# Substitutions at an antibody interface with an H-NS-like protein

The surface this antibody covers is mostly loop, with a little strand and helix, and it offers a small hydrophobic patch flanked by lysines. It lies toward the C-terminus of the target, a DNA-binding protein with an H-NS-like C-terminal domain. All structures and binding changes described here are computational predictions, not experimental observations.

Target sequence: MATYKQLVAEKAALEAKLVEARATEVAGVIEQIQTLMAEYELTVDDLAPRRRRGRPAAGDKPKAAAKEKASLPAKYMDPKTGATWTGRGRAPAWLGKNRDKFLIPEA

Starting Fv: VH: QVQLQESGPGLVKPSETLSLTCTVSGFSISTAIIHWVRQAPGKGLEWLGVINGKGVAAYNTPFTSRLTISVDTSKNQFSLKLSSVTAADTAVYYCARQDPDDNVHWGQGTLVTVSS VL: EIVLTQSPDFQSVTPKEKVTITCRASQSVESNLHWYQQKPDQSPKLLIKHASTLVSGIPSRFSGSGSGTDFTLTINSLEAEDAATYYCQQDDSLLQTFGQGTKLEIK

Modelled complex:
């Protein structure tokens, strides 16, 4: 039977792994965006929302949605492209009808 | 030119952690798909796991509790760690890169012997 | 787990003969079945991808056929340098597997 101290240590270890995984996933997404920007000759200004005339109002506060999508661990992976999916939201097309083929086994 | 080179200690003691690196060049690491495969002396090929360039890995079922595969993009390196080794983990270890056309480029392999 | 069973395990063959090696999957892998050649002390070498596509640089005496669960590698006129161990491999699922291997020797 696991002690309270053992469970706390396991939680901390998992939290450390989650932080590392998120950092890696965000870096990969940034590189993909940069690749697409190069392919279509986009600049950062092309990605910015259109600005209204005059100074933008500070009307909308950052929403609680500041929680990142990338904070969820990948559950599925396409071995041909490296694309991943958390299992939440709309399923990617590469999953097809048999999702179990792409499921990442848990320890 | 695609190149993969495995490296690590030739000898590991039982119960310790086997640690290998695969140094790569000639392709973009961020979109890479790297497999690890091993072969015990005189035996067949055994698939260990895969990692993408973002560091998401999947492991063959018998290894999910002992195996860690990772990437360090700043060093052009993929790493494998296998904990709690026994003589059954003695093998030649390969890394292999699968390209978008489903061609596969293999490293030369490195022998790891688990012995007292 | 998708189990790949090769037949035969071992075959001693005369040069110039036609050689066939079979691979049976425990469930359909569609055409996601590949063939490797491995000579002693060398890395595996991909011969056939996607059941029947010959890899560039591989001699035309090698061919592959099949889909679903039953696959065949054929060497139409065996050369001495074809003495090796041959493996089938599937990547229909994220968790890949290899057949147990077929060793060809020259009489």
């Amino acid at each position: 039977m696991a002690t309270y101290k053992q469970l706390v240590a396991e939680k901390a270890a998992l939290e450390a792994k989650l932080v590392e995984a998120r950092a890696t996933e965000v870096a990969g997404v940034i590189e993909q965006i940069q690749t697409l920007m190069a392919e279509y000759e986009l600049t950062v200004d092309d990605l910015a929302p259109r600005r209204r005339r005059g100074r933008p109002a500070a009307g909308d506060k950052p929403k609680a949605a500041a929680k990142e999508k990338a904070s969820l661990p990948a559950k599925y992976m396409d071995p041909k492209t490296g694309a991943t999916w958390t299992g939440r939201g709309r399923a990617p097309a590469w999953l097809g009808k048999n999702r179990d083929k792409f499921l990442i086994p848990e320890a | 030119q695609v190149q993969l080179q495995e490296s690590g200690p030739g000898l590991v003691k039982p119960s310790e952690t086997l640690s290998l690196t695969c140094t790569v060049s000639g392709f973009s690491i961020s979109t890479a798909i790297i497999h690890w495969v091993r072969q015990a002396p005189g035996k067949g090929l055994e698939w260990l796991g895969v990692i993408n360039g973002k560091g998401v890995a999947a492991y063959n079922t018998p290894f999910t509790s002992r195996l860690t595969i990772s990437v360090d993009t700043s060093k052009n390196q993929f790493s494998l760690k296998l904990s709690s080794v026994t003589a059954a983990d003695t093998a030649v270890y390969y890394c292999a890169r699968q390209d978008p056309d489903d061609n596969v480029h293999w490293g030369q392999g490195t022998l790891v012997t688990v012995s007292s | 787990e998708i189990v790949l069973t090769q037949s035969p395990d071992f075959q001693s063959v005369t040069p110039k003969e036609k050689v066939t090696i079979t691979c049976r999957a425990s469930q359909s892998v569609e055409s996601n079945l590949h063939w490797y050649q491995q000579k002693p002390d060398q890395s595996p070498k991909l011969l056939i991808k996607h059941a029947s596509t010959l890899v560039s640089g591989i001699p035309s005496r090698f061919s592959g056929s099949g889909s679903g669960t039953d696959f065949t590698l054929t060497i139409n006129s065996l050369e001495a340098e074809d003495a090796a161990t041959y493996y089938c491999q599937q990547d229909d699922s994220l968790l890949q597997t290899f057949g147990q291997g077929t060793k060809l020797e020259i009489k």

Numbering is sequential along each chain. Antibody residues are marked heavy or light, and unmarked residues belong to the target.

At the center, light L94 sits against M77, P79, F102 and I104 and makes a backbone-to-backbone hydrogen bond with K101. Heavy CDR-H1 and CDR-H2 cover M77, T81, G82 and T84, while heavy D102 and light D92 form salt bridges with K80 and K101, respectively. Each variant is built on, and compared with, the best design so far, called the parent.

## 1. Heavy K54N and light H50Y

Heavy K54 in CDR-H2 has no stable target contact, and light H50 in CDR-L2 only grazes K80. The variant's predicted affinity is maintained, and the parent stays. Light Y50 hydrogen-bonds to K80, but heavy D102 loses its salt bridge to that lysine, so one polar interaction may simply replace another.

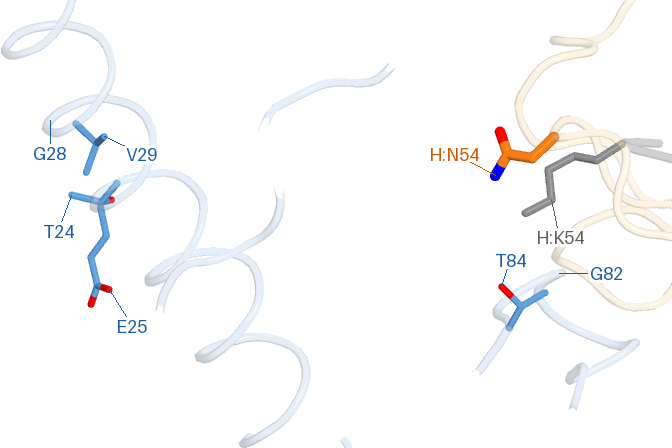
Heavy K54N, with the old side chain gray, the new one orange, and target residues including E25, G82 and T84 blue. Each close-up shows one of several predicted models, with close polar atoms joined by dashes; the text counts only contacts that most of the models share.

## 2. Heavy K54Q and light D92Y

Heavy K54 changes again, now with light D92, the CDR-L3 residue paired with K101. These substitutions are predicted to preserve affinity, and neither is kept. Heavy Q54 finds no partner, while light Y92 lies against K101. Aromatic packing along the lysine may make up for the missing charge pair.

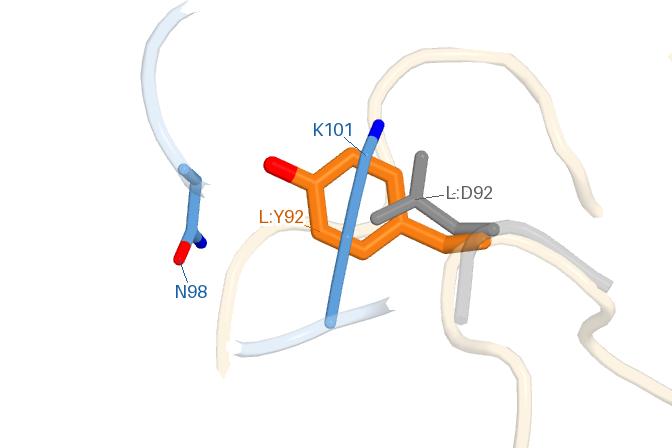
Light D92Y beside target N98 and K101.

## 3. Heavy I33K, light S93D and light L94Y

Heavy I33 in CDR-H1 rests on T81, light S93 touches K101, and light L94 fills the hydrophobic patch. For this variant, predicted association is strongly disfavored relative to the parent. It cannot be placed reliably on the target. A buried charge or an oversized ring could be responsible, but the effects cannot be separated.

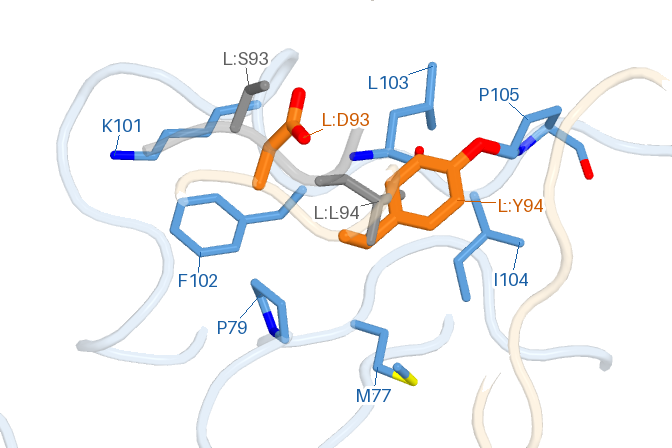
Light L94Y and S93D with target M77, P79, K101, F102 and I104.

## 4. Heavy D102E and light S93R

Heavy D102 in CDR-H3 pairs with K80, and light S93 lies against K101. With both substitutions, recognition is predicted to improve, and this variant becomes the parent.

Heavy E102 keeps the salt bridge, and light R93 packs against K101 despite their like charges. In CDR-L1, light E30 gains a salt bridge to K101 and light N32 a hydrogen bond to K80. These indirect gains may explain the benefit, though neither substitution can take sole credit.

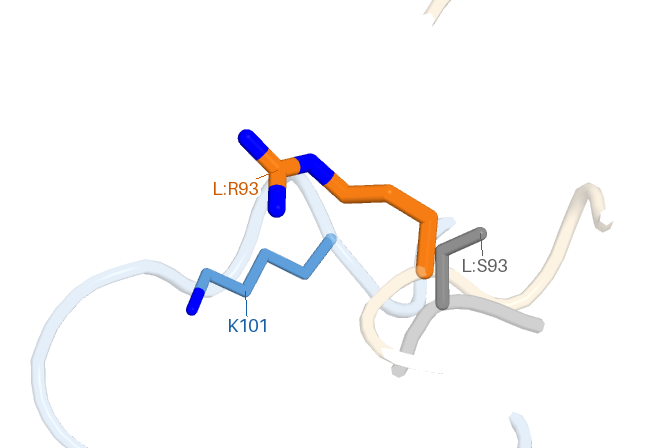
Light S93R next to target K101.

## 5. Heavy I33L, heavy E102D and light L94Y

Heavy I33 now contacts K80, T81 and G82, heavy E102 pairs with K80, and light L94 occupies the central patch. The computed verdict is severely detrimental, and no dependable binding mode emerges. The heavy substitutions are conservative, and one restores the starting residue, so suspicion falls on light L94Y, shared with variant 3.

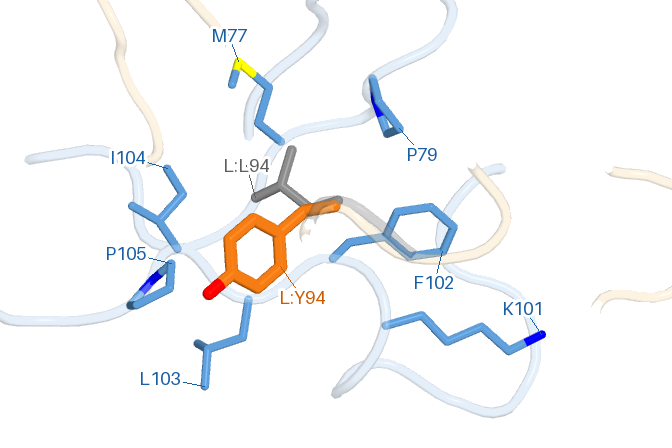
Light L94Y laid onto the parent's pose, among target M77, P79, F102 and I104.

## 6. Heavy I33V and heavy V50G

Heavy I33 spans K80 to G82, while heavy V50 in CDR-H2 brushes M77. Predicted binding is down against the parent. Heavy V33 packs only against T81, and heavy G50 remains marginal to M77. Heavy V56 gains A74, but heavy A58 loses I104. Glycine may remove support beneath CDR-H2, although its effect is not isolated.

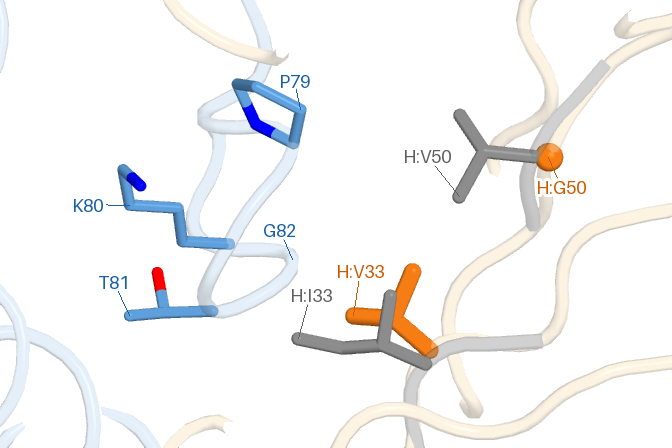
Heavy I33V and V50G near target P79 to G82, with the parent laid onto the new pose.

## 7. Heavy A57V, light N32P and light R93Q

Heavy A57 skims M77 and I104, light N32 hydrogen-bonds to K80, and light R93 lies along K101. The variant's predicted affinity decreases sharply. Heavy V57 and light Q93 pack much as their predecessors do, but light P32 loses K80. Proline has no polar side chain and constrains the backbone, making it the likeliest cause.

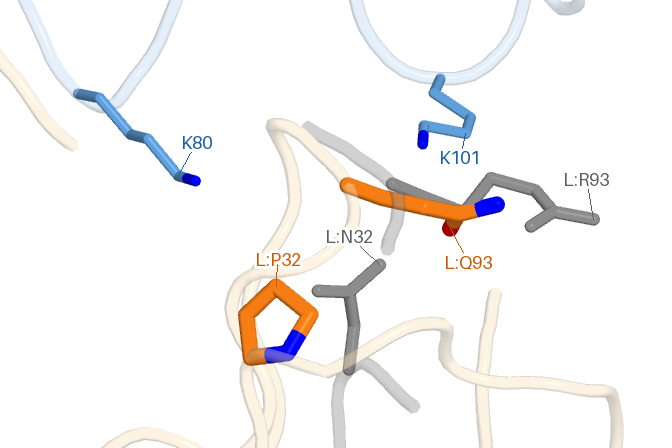
Light R93Q and N32P with target K80 and K101.

## 8. Heavy Q98L and light R93S

Heavy Q98 in CDR-H3 hardly reaches P79, and light R93 contacts K101. The pair is predicted to preserve affinity, so the parent stands. Heavy L98 packs against K80 as heavy I33 loses that contact, perhaps an even exchange. Light S93 still touches K101, suggesting that arginine is not essential there.

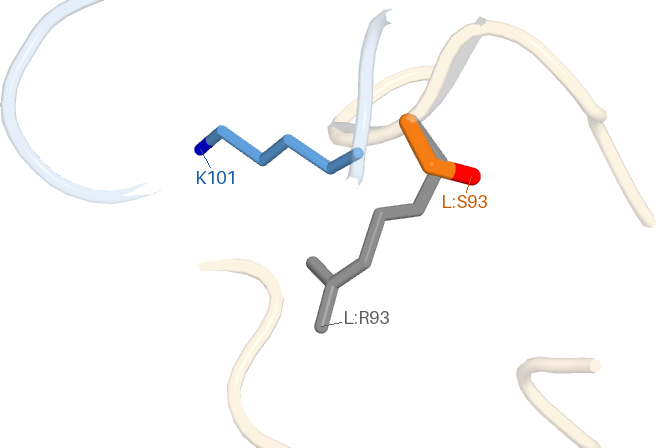
Light R93S beside target K101, with the parent laid onto the new pose.

## 9. Heavy I33E and heavy V56M

Heavy I33 covers K80 to G82, and heavy V56 in CDR-H2 rests on M77 and T84. Modelled association is heavily disfavored relative to the parent, with no trustworthy placement. Even with K80 nearby, burying a carboxylate against this turn could be costly, and the longer methionine might also crowd the strands.

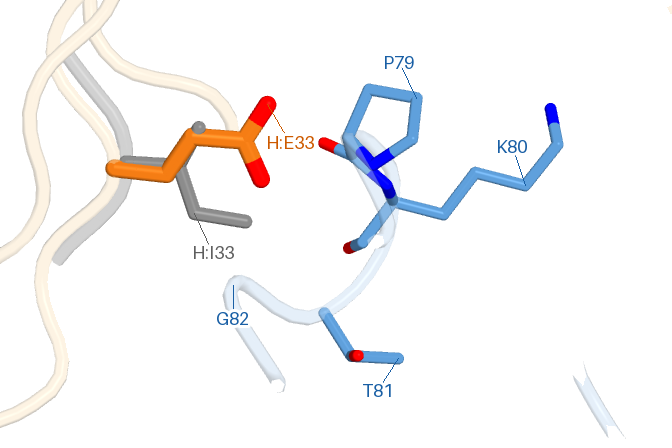
Heavy I33E laid onto the parent's pose beside target P79 to G82.

## 10. Heavy V50F, heavy A58W and light L94E

All three positions face the hydrophobic patch: heavy V50 grazes M77, heavy A58 meets I104, and light L94 sits in the middle. With these substitutions, recognition is expected to deteriorate greatly. The pose is too uncertain to read contacts from, but bulky rings and a charge plausibly disrupt a surface fitted by smaller aliphatic side chains.

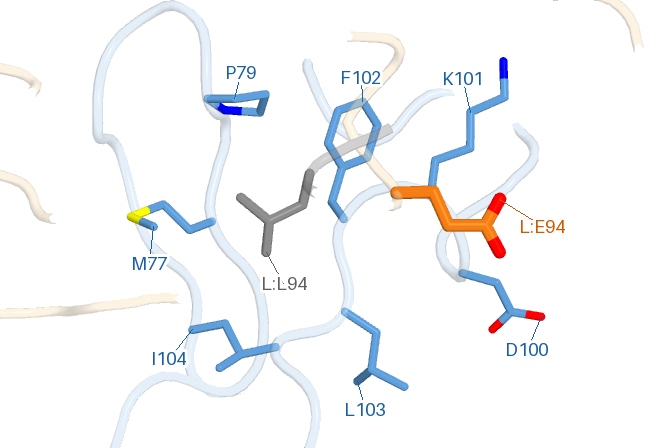
Light L94E laid onto the parent's pose, with target M77, P79, F102 and I104.

## 11. Heavy N52D and light R93V

Heavy N52 in CDR-H2 contacts M77 and G82 and hydrogen-bonds to the G82 backbone, while light R93 flanks K101. The predicted effect is highly detrimental, leaving no reliable complex. Aspartate cannot donate a hydrogen bond as asparagine does, which may matter at G82. A branched valine could also disturb CDR-L3.

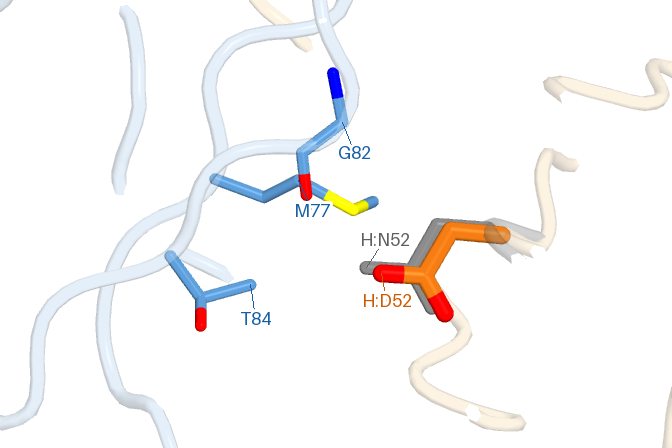
Heavy N52D laid onto the parent's pose near target M77, G82 and T84.

## 12. Heavy I33V, light N32D and light D92Y

Heavy I33 lies over K80 to G82, light N32 bonds to K80, and light D92 pairs with K101. Computed binding falls below the parent's.

Heavy V33 retains T81 and heavy V56 gains A74, but light D32 scarcely reaches K80. Light Y92 packs against K101, which loses its salt bridges to both light D92 and light E30, along with the nearby charge of light R93. Since light D92Y is tolerated in variant 2, the cost may come from loosening both lysines at once.

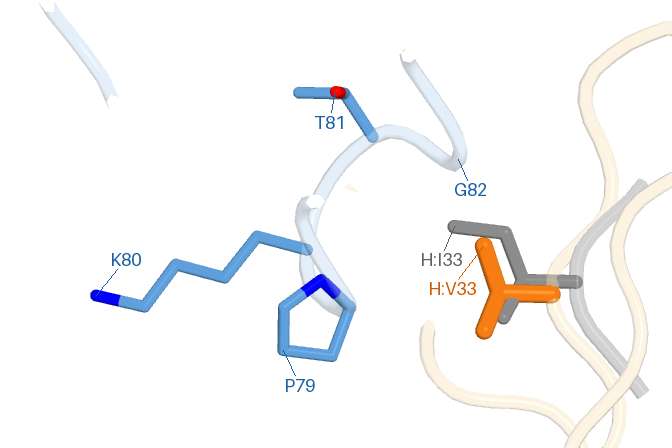
Heavy I33V against target P79, K80, T81 and G82.

## 13. Heavy I33V and light Q96N

Heavy I33, over K80 to G82, is shortened together with light Q96, a CDR-L3 residue at the fringe of P79. The variant's predicted affinity increases, and it becomes the parent.

Heavy V33 keeps only T81, and light N96 remains peripheral. Light D91 now packs against K80, while heavy V56 gains A74 and heavy A58 loses I104. The shorter side chains may let CDR-L3 settle closer to K80. Heavy I33V also appears in variants 6 and 12, so its companions seem to decide the result.

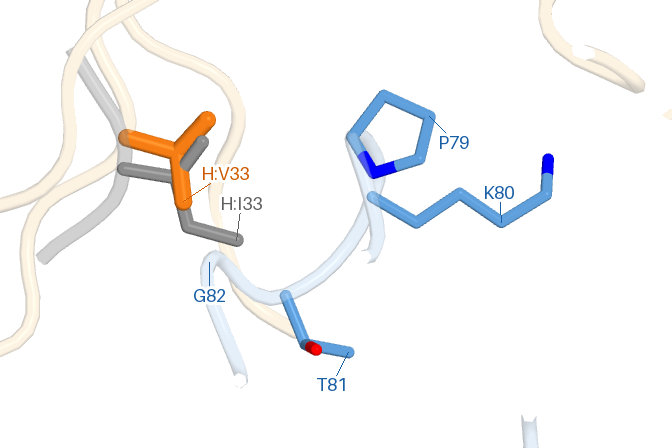
Heavy I33V with the target segment from P79 to G82.

## 14. Light D92N, L94H and L95V

Along CDR-L3, light D92 pairs with K101, light L94 fills the patch, and light L95 rests on P105. These substitutions are predicted to reduce affinity greatly, and no convincing pose remains. Putting a polar ring in the central leucine's place is a likely cause, possibly compounded by the lost charge and the shorter reach toward P105.

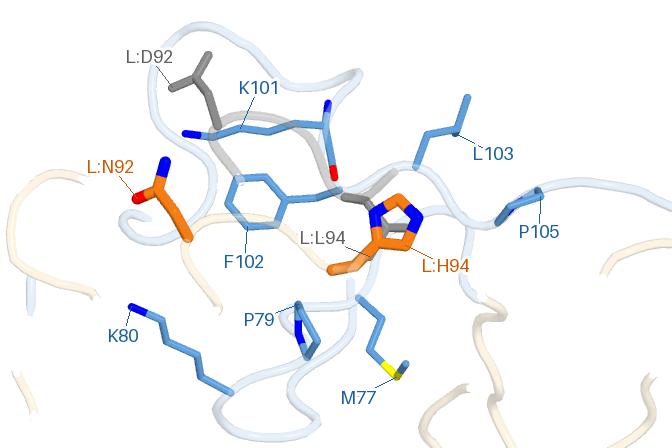
Light L94H and D92N with target M77, P79, K101 and F102.

## 15. Heavy I51M and heavy Q98L

Heavy I51 in CDR-H2 brushes M77, and heavy Q98 makes only glancing contact with P79 and K80. Predicted association is on par with the parent, which is retained. Heavy M51 has no lasting contact, while heavy L98 packs against K80. Heavy H35 gains a hydrogen bond to the P79 backbone and heavy V56 regains M77. The contacts do not explain why these additions bring no benefit.

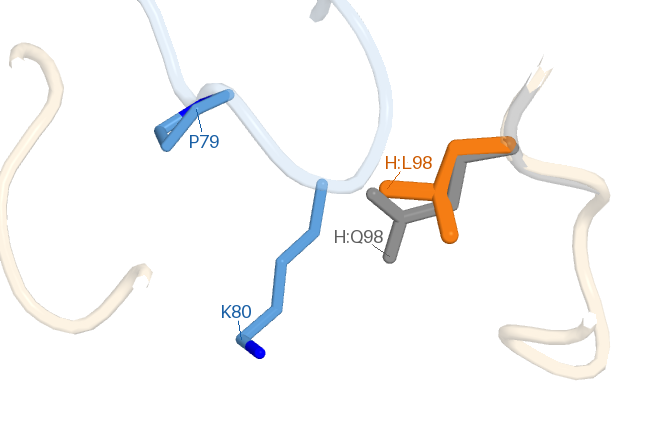
Heavy Q98L near target P79 and K80, with the parent laid onto the new pose.

## 16. Heavy Y59A, Q98L and D101N

Heavy Y59 in CDR-H2 grazes P105, heavy Q98 skims P79 and K80, and heavy D101 in CDR-H3 has no stable partner. With these substitutions, recognition is predicted to improve, and all three pass into the new parent.

Heavy L98 lies against K80, probably suiting its aliphatic stem, and heavy H35 both packs against P79 and bonds to its backbone. Heavy A59 stays marginal and heavy N101 unengaged. Because variants 8 and 15 carry heavy Q98L without a gain, removing the tyrosine or the charge may contribute indirectly.

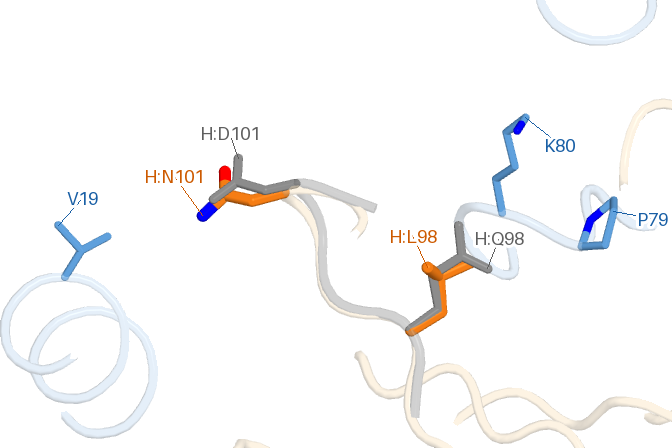
Heavy Q98L and D101N with target V19, P79 and K80, the previous parent laid onto the new pose.

## 17. Heavy S30H, V33H and E102Q

Heavy S30 in CDR-H1 has no consistent contact, heavy V33 rests on T81, and heavy E102 by now only brushes K80. The computed verdict is strongly detrimental.

Heavy H33 packs across K80 to G82 and hydrogen-bonds to the backbone of P79, K80 and T81, but the pose shifts. Heavy D99 replaces heavy L98 against K80, heavy Q102 disengages, and heavy H30 grazes R50. The larger ring at heavy position 33 may win local bonds at the expense of the overall fit.

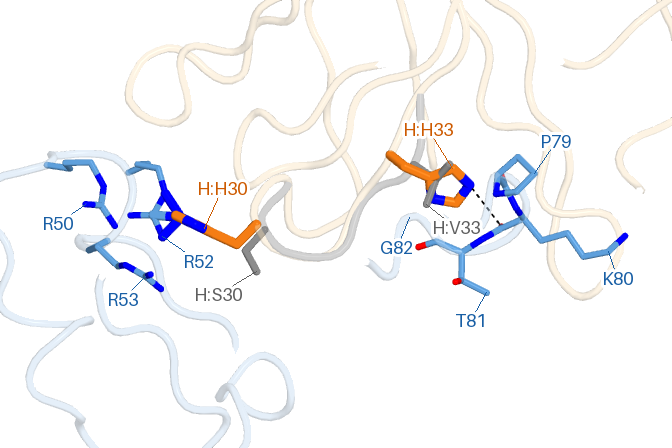
Heavy V33H and S30H with target R50 and P79 to G82, the parent laid onto the new pose.

## 18. Light N32E and light L95P

Light N32 hydrogen-bonds to K80, and light L95 covers P105. Predicted binding is far below the parent's. Light E32 packs against K80 and forms a salt bridge, and heavy T64 in the framework picks up P105 and E106. However, light P95 loses the target, and light D92 no longer packs against K101. Proline may distort CDR-L3 enough to outweigh the new charge pair, though the glutamate could share the blame.

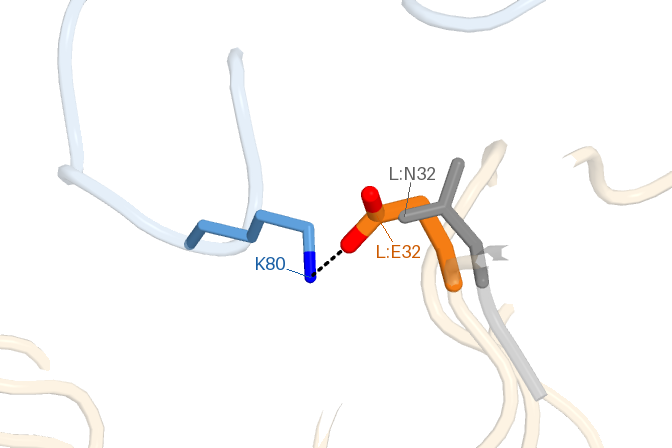
Light N32E beside target K80.

## The resulting design and what the target asks of it

Variant 16 is the best overall and is predicted to bind far better than the start, with moderate confidence in its modelled interface. It carries heavy I33V, Y59A, Q98L, D101N and D102E, together with light S93R and Q96N.

Final Fv: VH: QVQLQESGPGLVKPSETLSLTCTVSGFSISTAVIHWVRQAPGKGLEWLGVINGKGVAAANTPFTSRLTISVDTSKNQFSLKLSSVTAADTAVYYCARLDPNENVHWGQGTLVTVSS VL: EIVLTQSPDFQSVTPKEKVTITCRASQSVESNLHWYQQKPDQSPKLLIKHASTLVSGIPSRFSGSGSGTDFTLTINSLEAEDAATYYCQQDDRLLNTFGQGTKLEIK

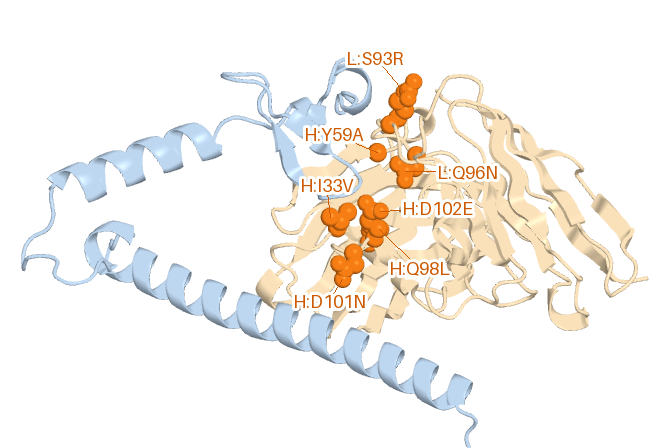
The final complex, with the target pale blue, the antibody pale orange, and side chains that differ from the start as orange spheres.

The predictions favor compact aliphatic side chains over the hydrophobic surface: light L94 on M77, P79, F102 and I104, supported by heavy V50 and A58, with light L95 on P105 and heavy V56 on A74 and T84. Along P79 to G82, they favor valine or isoleucine at heavy position 33, with heavy H35 and N52 hydrogen-bonding to the target backbone.

At the lysines, they favor a mix of packing and polar partners. K80 is held by heavy L98, a hydrogen bond from light N32 and a salt bridge from light D91, while K101 pairs with light E30 and D92. Heavy position 54 and light positions 92 and 93 allow some variation.

Because substitutions always come in groups here, the cautions are inferences. The predictions argue against aromatic or charged replacements for light L94, charge or bulk at heavy position 33, an acid at heavy position 52, glycine or large rings beside the patch, and proline in the contacting light loops. An added hydrogen bond or salt bridge appears to help only when the surrounding fit survives.